Side-chain swaps in a minibinder against a HepT-like protein

The target is a bacterial HepT-like domain-containing protein.

Target sequence: MSPVNARMAMVVAECRRDWSEVKRQLGKAASVDPAVGEPQAALVALSIAHAYQAFETILLRVERALGLEERSGGAWHTALLADSGLPLPGVRPAIYPAEMASDWHALLGFRHFLRHAYGVDLDPARLESNRTRLQHVVTGTDGWIDALLGSLNREG

Starting binder sequence: SEEADLEILAEMLAIMKEFKEAYEEARDEGDEAAIELTEKFMEEARKNFRRLYEALREDDEETGRRIVKELKALLERFREELEKAREEFERSS

Modelled complex:
């Protein structure tokens, strides 16, 4: 196995682990009712944020593995997500379907909000809405992740 | 486990609320020494809240519980200092 093939196989394995982490965090978010009390609301909020972080890590690993230029500037999170939804012909497929784009961007915005809340005064209805949104994007993106990682294995 | 995570979060939130309530009370009374004291302790507590979030992300219950113990010790020291500061304010006002 060439060093390039071994490195890509490692990247694929790491991304599979991260995608499993997204699903694990979704499961934690779904395990309690955020309306029961503040600890339950905080667990749901934290799990949603952790799920998005794991997904974003996949996006970053893919860019680094493909030698794409490192991002800078204040809007790099948004740009990373937006670009990941576009195919790069001859390089990689789109990482998620176009119809999931607005919901992924809403989750990014929700994560930013949560960093300042420290788990206090969280609205259960907003948490339920974003938990449903997370389930929706994970369901719609799952097959696209498989296709992406399959394409990276063949090129490596 | 979920039960451990919820227990740890409940303790963290109770500590956070106590700092918030103390700050609001000091502000409402115009007790500048208590305001400054509370802000100082809240800044230290924030560093531990960040460490706690990471421990929960890693499912590291042992580290999570250790951080809660540290936060409780910090809160006990805060309570002692706050009582002194408020007694002095009441005598001087």
């Amino acid at each position: 196995m060439s060093p390039v093939n071994a490195r890509m196989a490692m990247v694929v394995a790491e991304c599979r682990r991260d995608w499993s982490e997204v699903k694990r965090q979704l499961g934690k978010a779904a395990s309690v009712d955020p309306a029961v009390g503040e600890p339950q609301a905080a667990l749901v909020a934290l799990s949603i944020a952790h799920a998005y972080q794991a997904f974003e890590t996949i996006l970053l690993r893919v860019e680094r593995a493909l030698g794409l230029e490192e991002r800078s500037g204040g809007a790099w999170h948004t740009a990373l997500l937006a670009d990941s939804g576009l195919p790069l012909p001859g390089v990689r497929p789109a990482i998620y379907p176009a119809e999931m784009a607005s919901d992924w961007h809403a989750l990014l915005g929700f994560r930013h909000f949560l960093r300042h809340a420290y788990g206090v005064d969280l609205d259960p209805a907003r948490l339920e809405s974003n938990r449903t949104r997370l389930q929706h994007v994970v369901t719609g993106t799952d097959g696209w992740i498989d296709a992406l990682l399959g394409s990276l294995n063949r090129e490596g | 486990s979920e039960e451990a995570d919820l227990e740890i979060l409940a303790e963290m939130l109770a500590i956070m609320k106590e700092f918030k309530e103390a700050y609001e009370e000091a502000r409402d009374e115009g007790d500048e020494a208590a305001i400054e004291l509370t802000e100082k302790f809240m800044e230290e507590a924030r560093k531990n809240f960040r460490r706690l979030y990471e421990a929960l992300r890693e499912d590291d219950e042992e580290t999570g519980r250790r951080i809660v113990k540290e936060l409780k010790a910090l809160l006990e020291r805060f309570r002692e200092e706050l009582e002194k500061a408020r007694e002095e304010f009441e005598r001087s006002s």

Every structure and every effect on binding described here is computed, not measured.

1. The first step pairs E2L with S92A and is predicted to impair binding severely. Binder Glu2, in helix 1, hydrogen-bonds to target Ser31, which a leucine side chain cannot do, while binder Ser92, in helix 3, has no steady contact. The variant cannot be placed reliably on the target, and the swaps' effects cannot be separated.

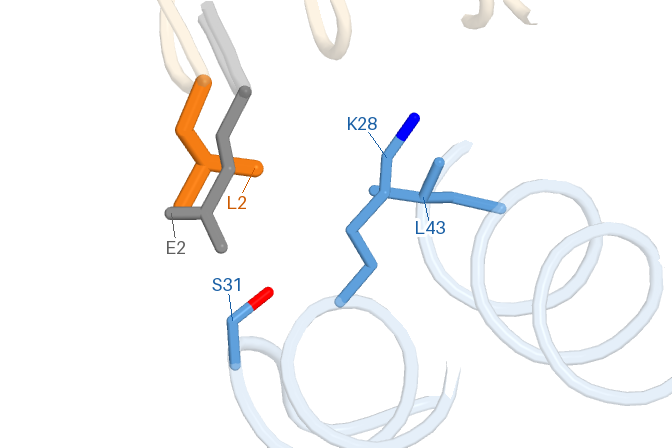
E2L near target Lys28, Ser31 and Leu43, with the old side chain gray, the new one orange and target residues blue. Throughout, dashed lines are the polar contacts of just the one model drawn; the text counts only contacts that most of the models share.

2. Y53A is expected to give a far stronger binder and becomes the running best. In helix 2, Tyr53 lay against target Leu46 and Tyr118 and hydrogen-bonded to the latter's backbone; Ala53 instead makes a backbone hydrogen bond with target His50. Binder Met42 now reaches target Tyr118, and binder Phe49 reaches target Phe113 and Ala117, although binder Lys17 loses its salt bridge to target Glu38. Removing the bulky ring probably lets the helix settle better.

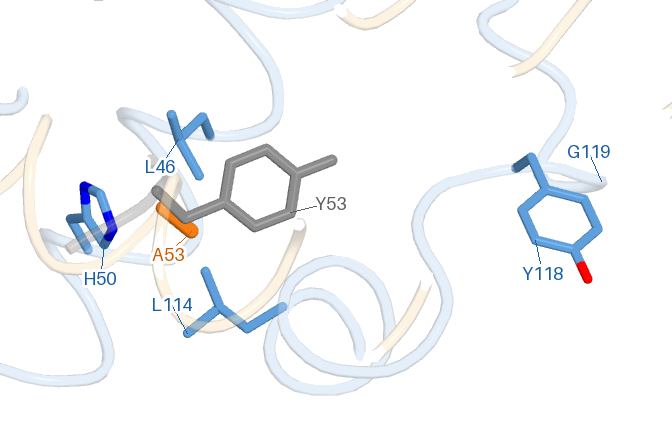
Y53A with target Leu46, His50, Leu114, Tyr118 and Gly119.

3. A10Y with R57S is strongly disfavored by the calculation, and no dependable complex emerges. Binder Ala10 rested on target Pro39, where tyrosine may not fit. Binder Arg57, in helix 2, lay against target His50 and made a backbone hydrogen bond with target Arg24. Either swap could be responsible.

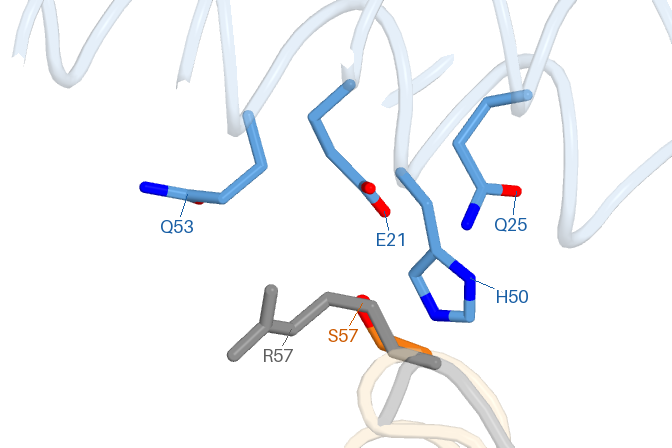
R57S with target Glu21, Gln25, His50 and Gln53.

4. Together, D28A and R50L are predicted to improve binding, and both are carried forward. Binder position 28 has no steady contact before or after. In helix 2, Arg50 touched target Leu114 and Arg115, whereas Leu50 touches only Leu114. Binder Arg57 gains a salt bridge to target Glu21, and binder Leu56 a backbone hydrogen bond with target Lys28. Removing a positive charge beside Arg115 may help, though neither swap is tested alone.

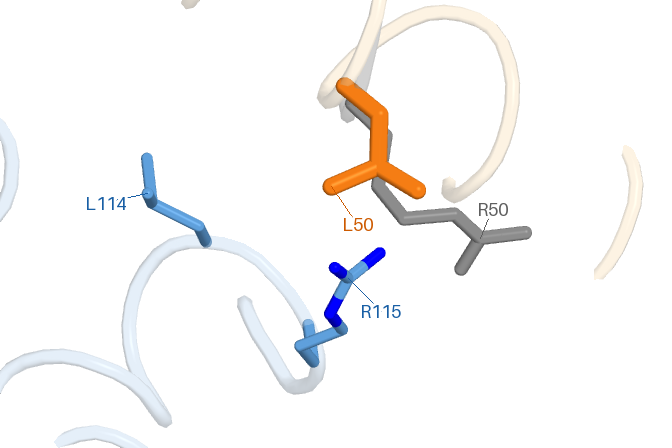
R50L with target Leu114 and Arg115.

5. R57S by itself is far inferior by the score to the running best. Serine still touches target His50 but loses the salt bridge to target Glu21 and the backbone hydrogen bond with target Arg24. Binder Phe49 also leaves target Phe113 and Ala117, suggesting that the long arginine helps position helix 2.

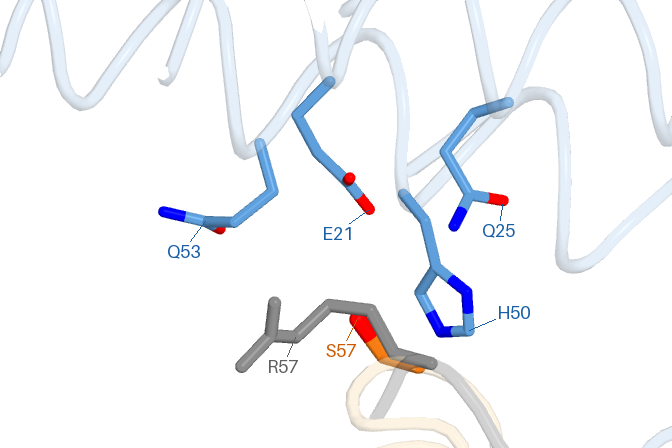
R57S beside target Glu21, Gln25, His50 and Gln53.

6. With L6M and R57K, the design is expected to be a much weaker binder. In helix 1, Met6 keeps target Gln40 and reaches Val32, but gives up the contacts Leu6 made with Pro39 and Leu43. Binder Lys57 retains target Arg24 and His50 and hydrogen-bonds to Gln53, yet misses Glu21. Even swaps that preserve hydrophobicity or charge alter shape and reach, and either could matter here.

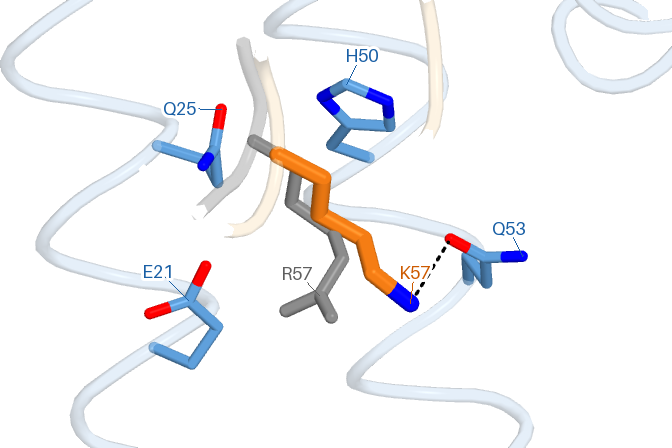
R57K with target Glu21, Gln25, His50 and Gln53.

7. The calculation heavily disfavors R46S combined with L56K, both in helix 2. Binder Arg46 hydrogen-bonded to the backbone of target Arg115, whereas the short serine only grazes target Tyr118. Binder Lys56 keeps leucine's contacts with target Lys28 and Leu46 but brings a positive charge near a like charge and a nonpolar surface, a plausible cost. The bridge from binder Arg57 to target Glu21 also disappears.

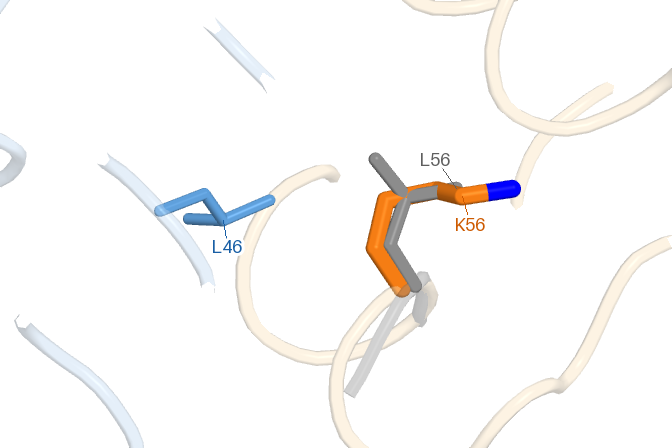
L56K with target Leu46.

8. D5I with R57I is predicted to impair binding. In helix 1, Asp5 formed a salt bridge with target Lys28, while Ile5 merely brushes target Leu43. Binder Ile57 keeps target Arg24 and His50 and adds Lys28 and Leu46, but cannot pair with Glu21. The added nonpolar contact apparently fails to repay the lost charge pairing.

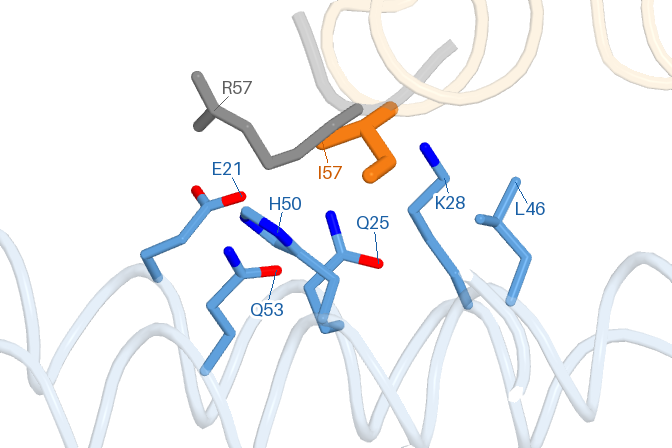
R57I with target Glu21, Gln25, Lys28, Leu46, His50 and Gln53.

9. The pair L9D and D59S proves far inferior by the score, leaving the binder's placement uncertain. Binder Leu9 sat against target Pro39, Ala42 and Leu43, a nonpolar patch ill suited to aspartate. Asp59, in a binder loop, formed salt bridges with target Arg24 and Lys28, which serine cannot replace. Both losses may contribute.

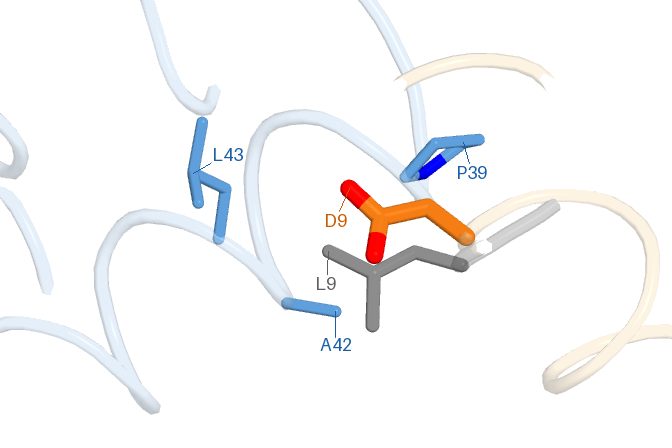
L9D, laid onto the earlier design's pose, with target Pro39, Ala42 and Leu43.

10. L13V and K17R, both in helix 1, are favored by the calculation and join the running best. Val13 keeps leucine's contact with target Glu38 and adds Val120. Where Lys17 had no steady partner, Arg17 bridges target Glu38 and Asp121, as its broad, charged tip allows. Binder Met16 also reaches target Val120, and binder Lys20 pairs with target Asp121. The gain may come from this closer engagement of the target loop, but it belongs to the swaps jointly.

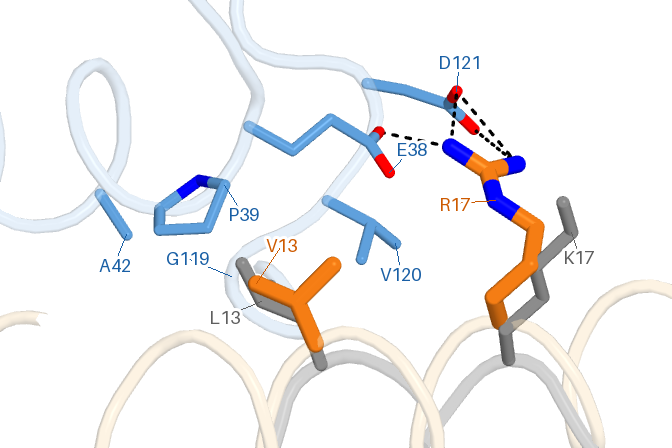
L13V and K17R with target Glu38, Pro39, Ala42, Gly119, Val120 and Asp121.

11. A10G with I15L is expected to make a weaker binder. Without alanine's methyl group, binder position 10 hardly meets target Pro39; position 15, also in helix 1, has no steady contact either way. Binder Leu9, Val13 and Arg17 lose target Pro39, Val120 and Asp121, respectively, suggesting a less well seated helix.

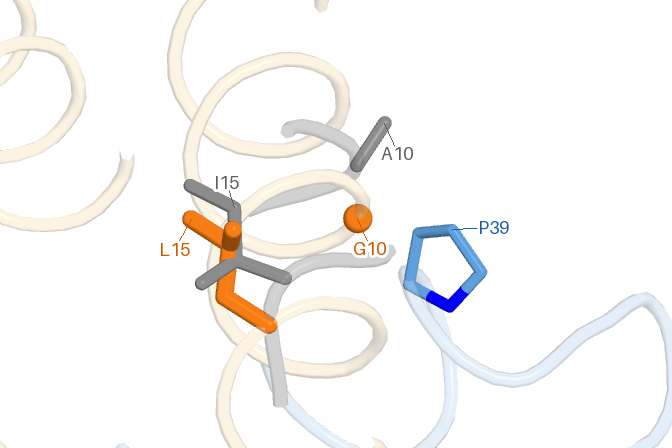
A10G and I15L with target Pro39.

12. A10G alone is also predicted to impair binding, so I15L is not needed for a decline. Contact with target Pro39 again fades, and binder Val13 and Met16 both leave target Val120. The methyl group probably fills a small space, and glycine's flexibility may also loosen the helix.

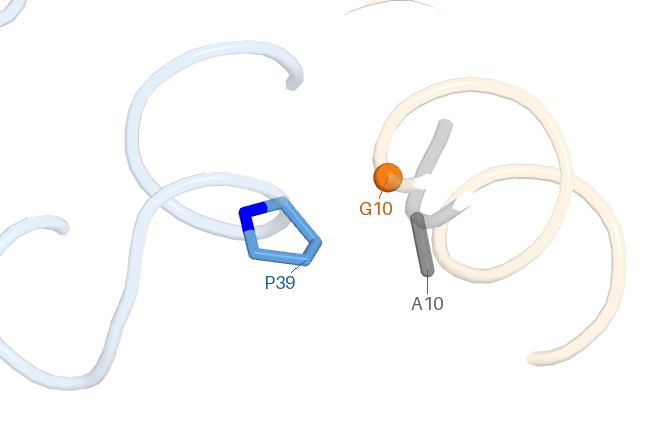
A10G with target Pro39.

13. E54D leaves predicted binding about the same, and the running best stands. Glu54, in helix 2, only skims target Gln53, and the shorter aspartate has no steady partner. Little seems to depend on this marginal contact.

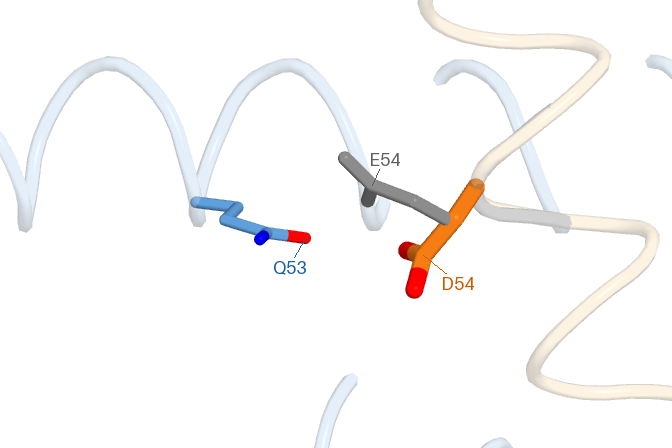
E54D with target Gln53.

14. The calculation is essentially indifferent to A45G, which is not kept. Neither residue at this helix 2 position holds a steady target contact. Binder Phe49 trades target Tyr118 for Leu114, and binder Met16 loses target Val120, with little net effect.

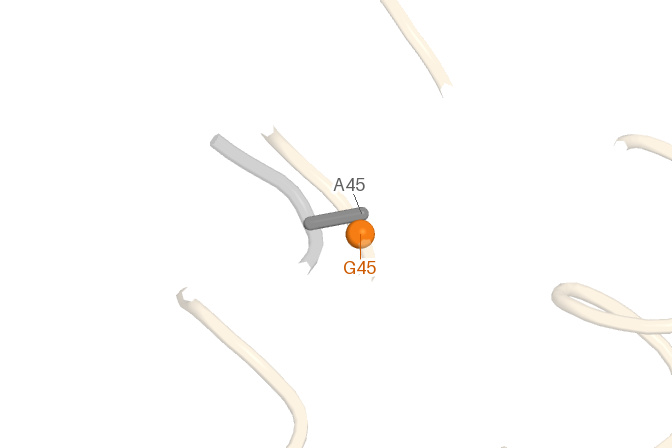
A45G, with no target residue close enough to be drawn.

15. L6A is expected to yield a far weaker binder. Leu6 spanned target Pro39, Gln40 and Leu43, but alanine reaches only Pro39. Farther along helix 1, Leu9 loses target Pro39, and Val13 and Met16 lose target Val120. Leucine's bulk appears to anchor this helix.

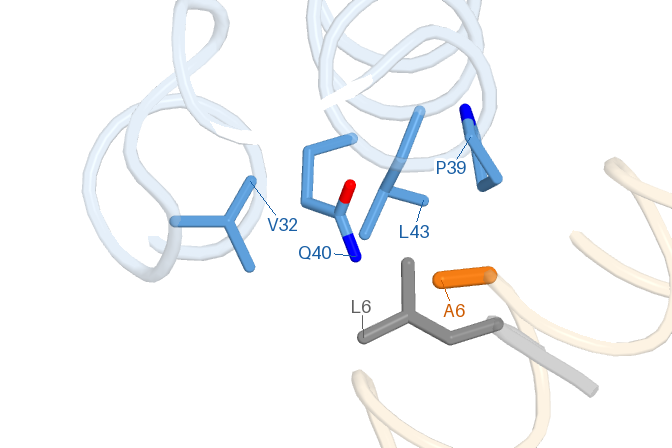
L6A with target Val32, Pro39, Gln40 and Leu43.

16. A45G with D59E is roughly level with the running best by the score, and neither swap is adopted. Binder Gly45 again has no steady partner, while Glu59 preserves the loop's salt bridge to target Arg24. Either acidic side chain seems adequate there.

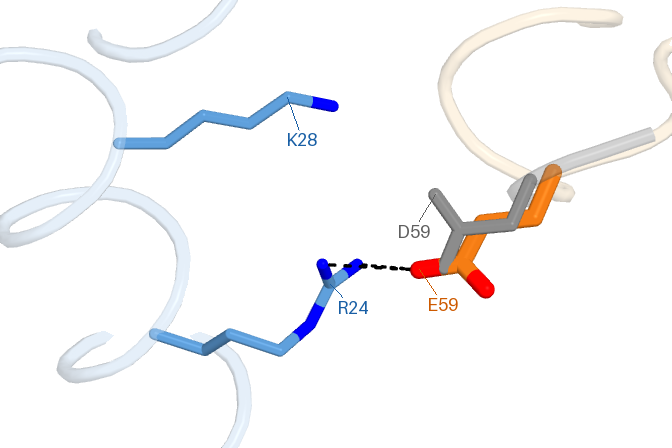
D59E with target Arg24 and Lys28.

17. M12V with M16F, both in helix 1, is disfavored by the calculation. Met12 lightly touched target Ala42, Tyr118 and Gly119, whereas valine makes no steady contact. Phe16 keeps target Tyr118 but loses Val120, and binder Arg46 and Ala53 lose target His116 and Leu46, respectively. Flexible methionines may follow this surface better, though the swaps are not separated.

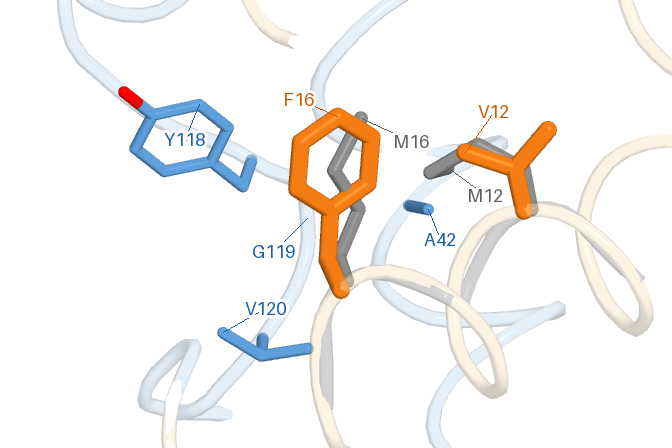
M16F and M12V with target Ala42, Tyr118, Gly119 and Val120.

The best design overall comes from step 10 and carries L13V, K17R, D28A, R50L and Y53A. It is predicted to bind far better than the start, with a confidently modelled interface.

Final binder sequence: SEEADLEILAEMVAIMREFKEAYEEARAEGDEAAIELTEKFMEEARKNFLRLAEALREDDEETGRRIVKELKALLERFREELEKAREEFERSS

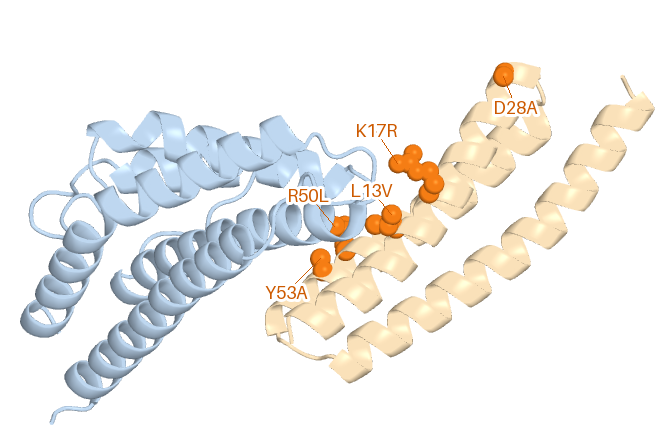
The final complex, with the target pale blue, the binder pale orange and side chains that differ from the start as orange spheres.

Against this target, the predictions favor a nonpolar center bordered by complementary charges. On binder helix 1, Leu6, Leu9 and a small Ala10 cover the patch around target Pro39 and Leu43, while Val13 and Met16 meet target Val120. On helix 2, the clearest preference is alanine over tyrosine at position 53, with Met42 and Phe49 against target Tyr118 and Leu50 beside target Arg115.

Around this center, the favored design offers basic Arg17 and Lys20 to target Asp121, with Arg17 also reaching Glu38, and acidic residues at binder positions 5 and 59 to target Lys28 and Arg24. It keeps binder Arg46 at the backbone of target Arg115, and binder Arg57 against target His50, although the Glu21 bridge is absent from the final model.

The predictions argue against shrinking binder Leu6 or Ala10, restoring Tyr53 or putting serine at position 57. Evidence against charges at binder positions 9 and 56, other replacements for Arg57, and changes to Glu2, Asp5, Met12, Met16 or Arg46 is less direct, since it comes only from paired swaps.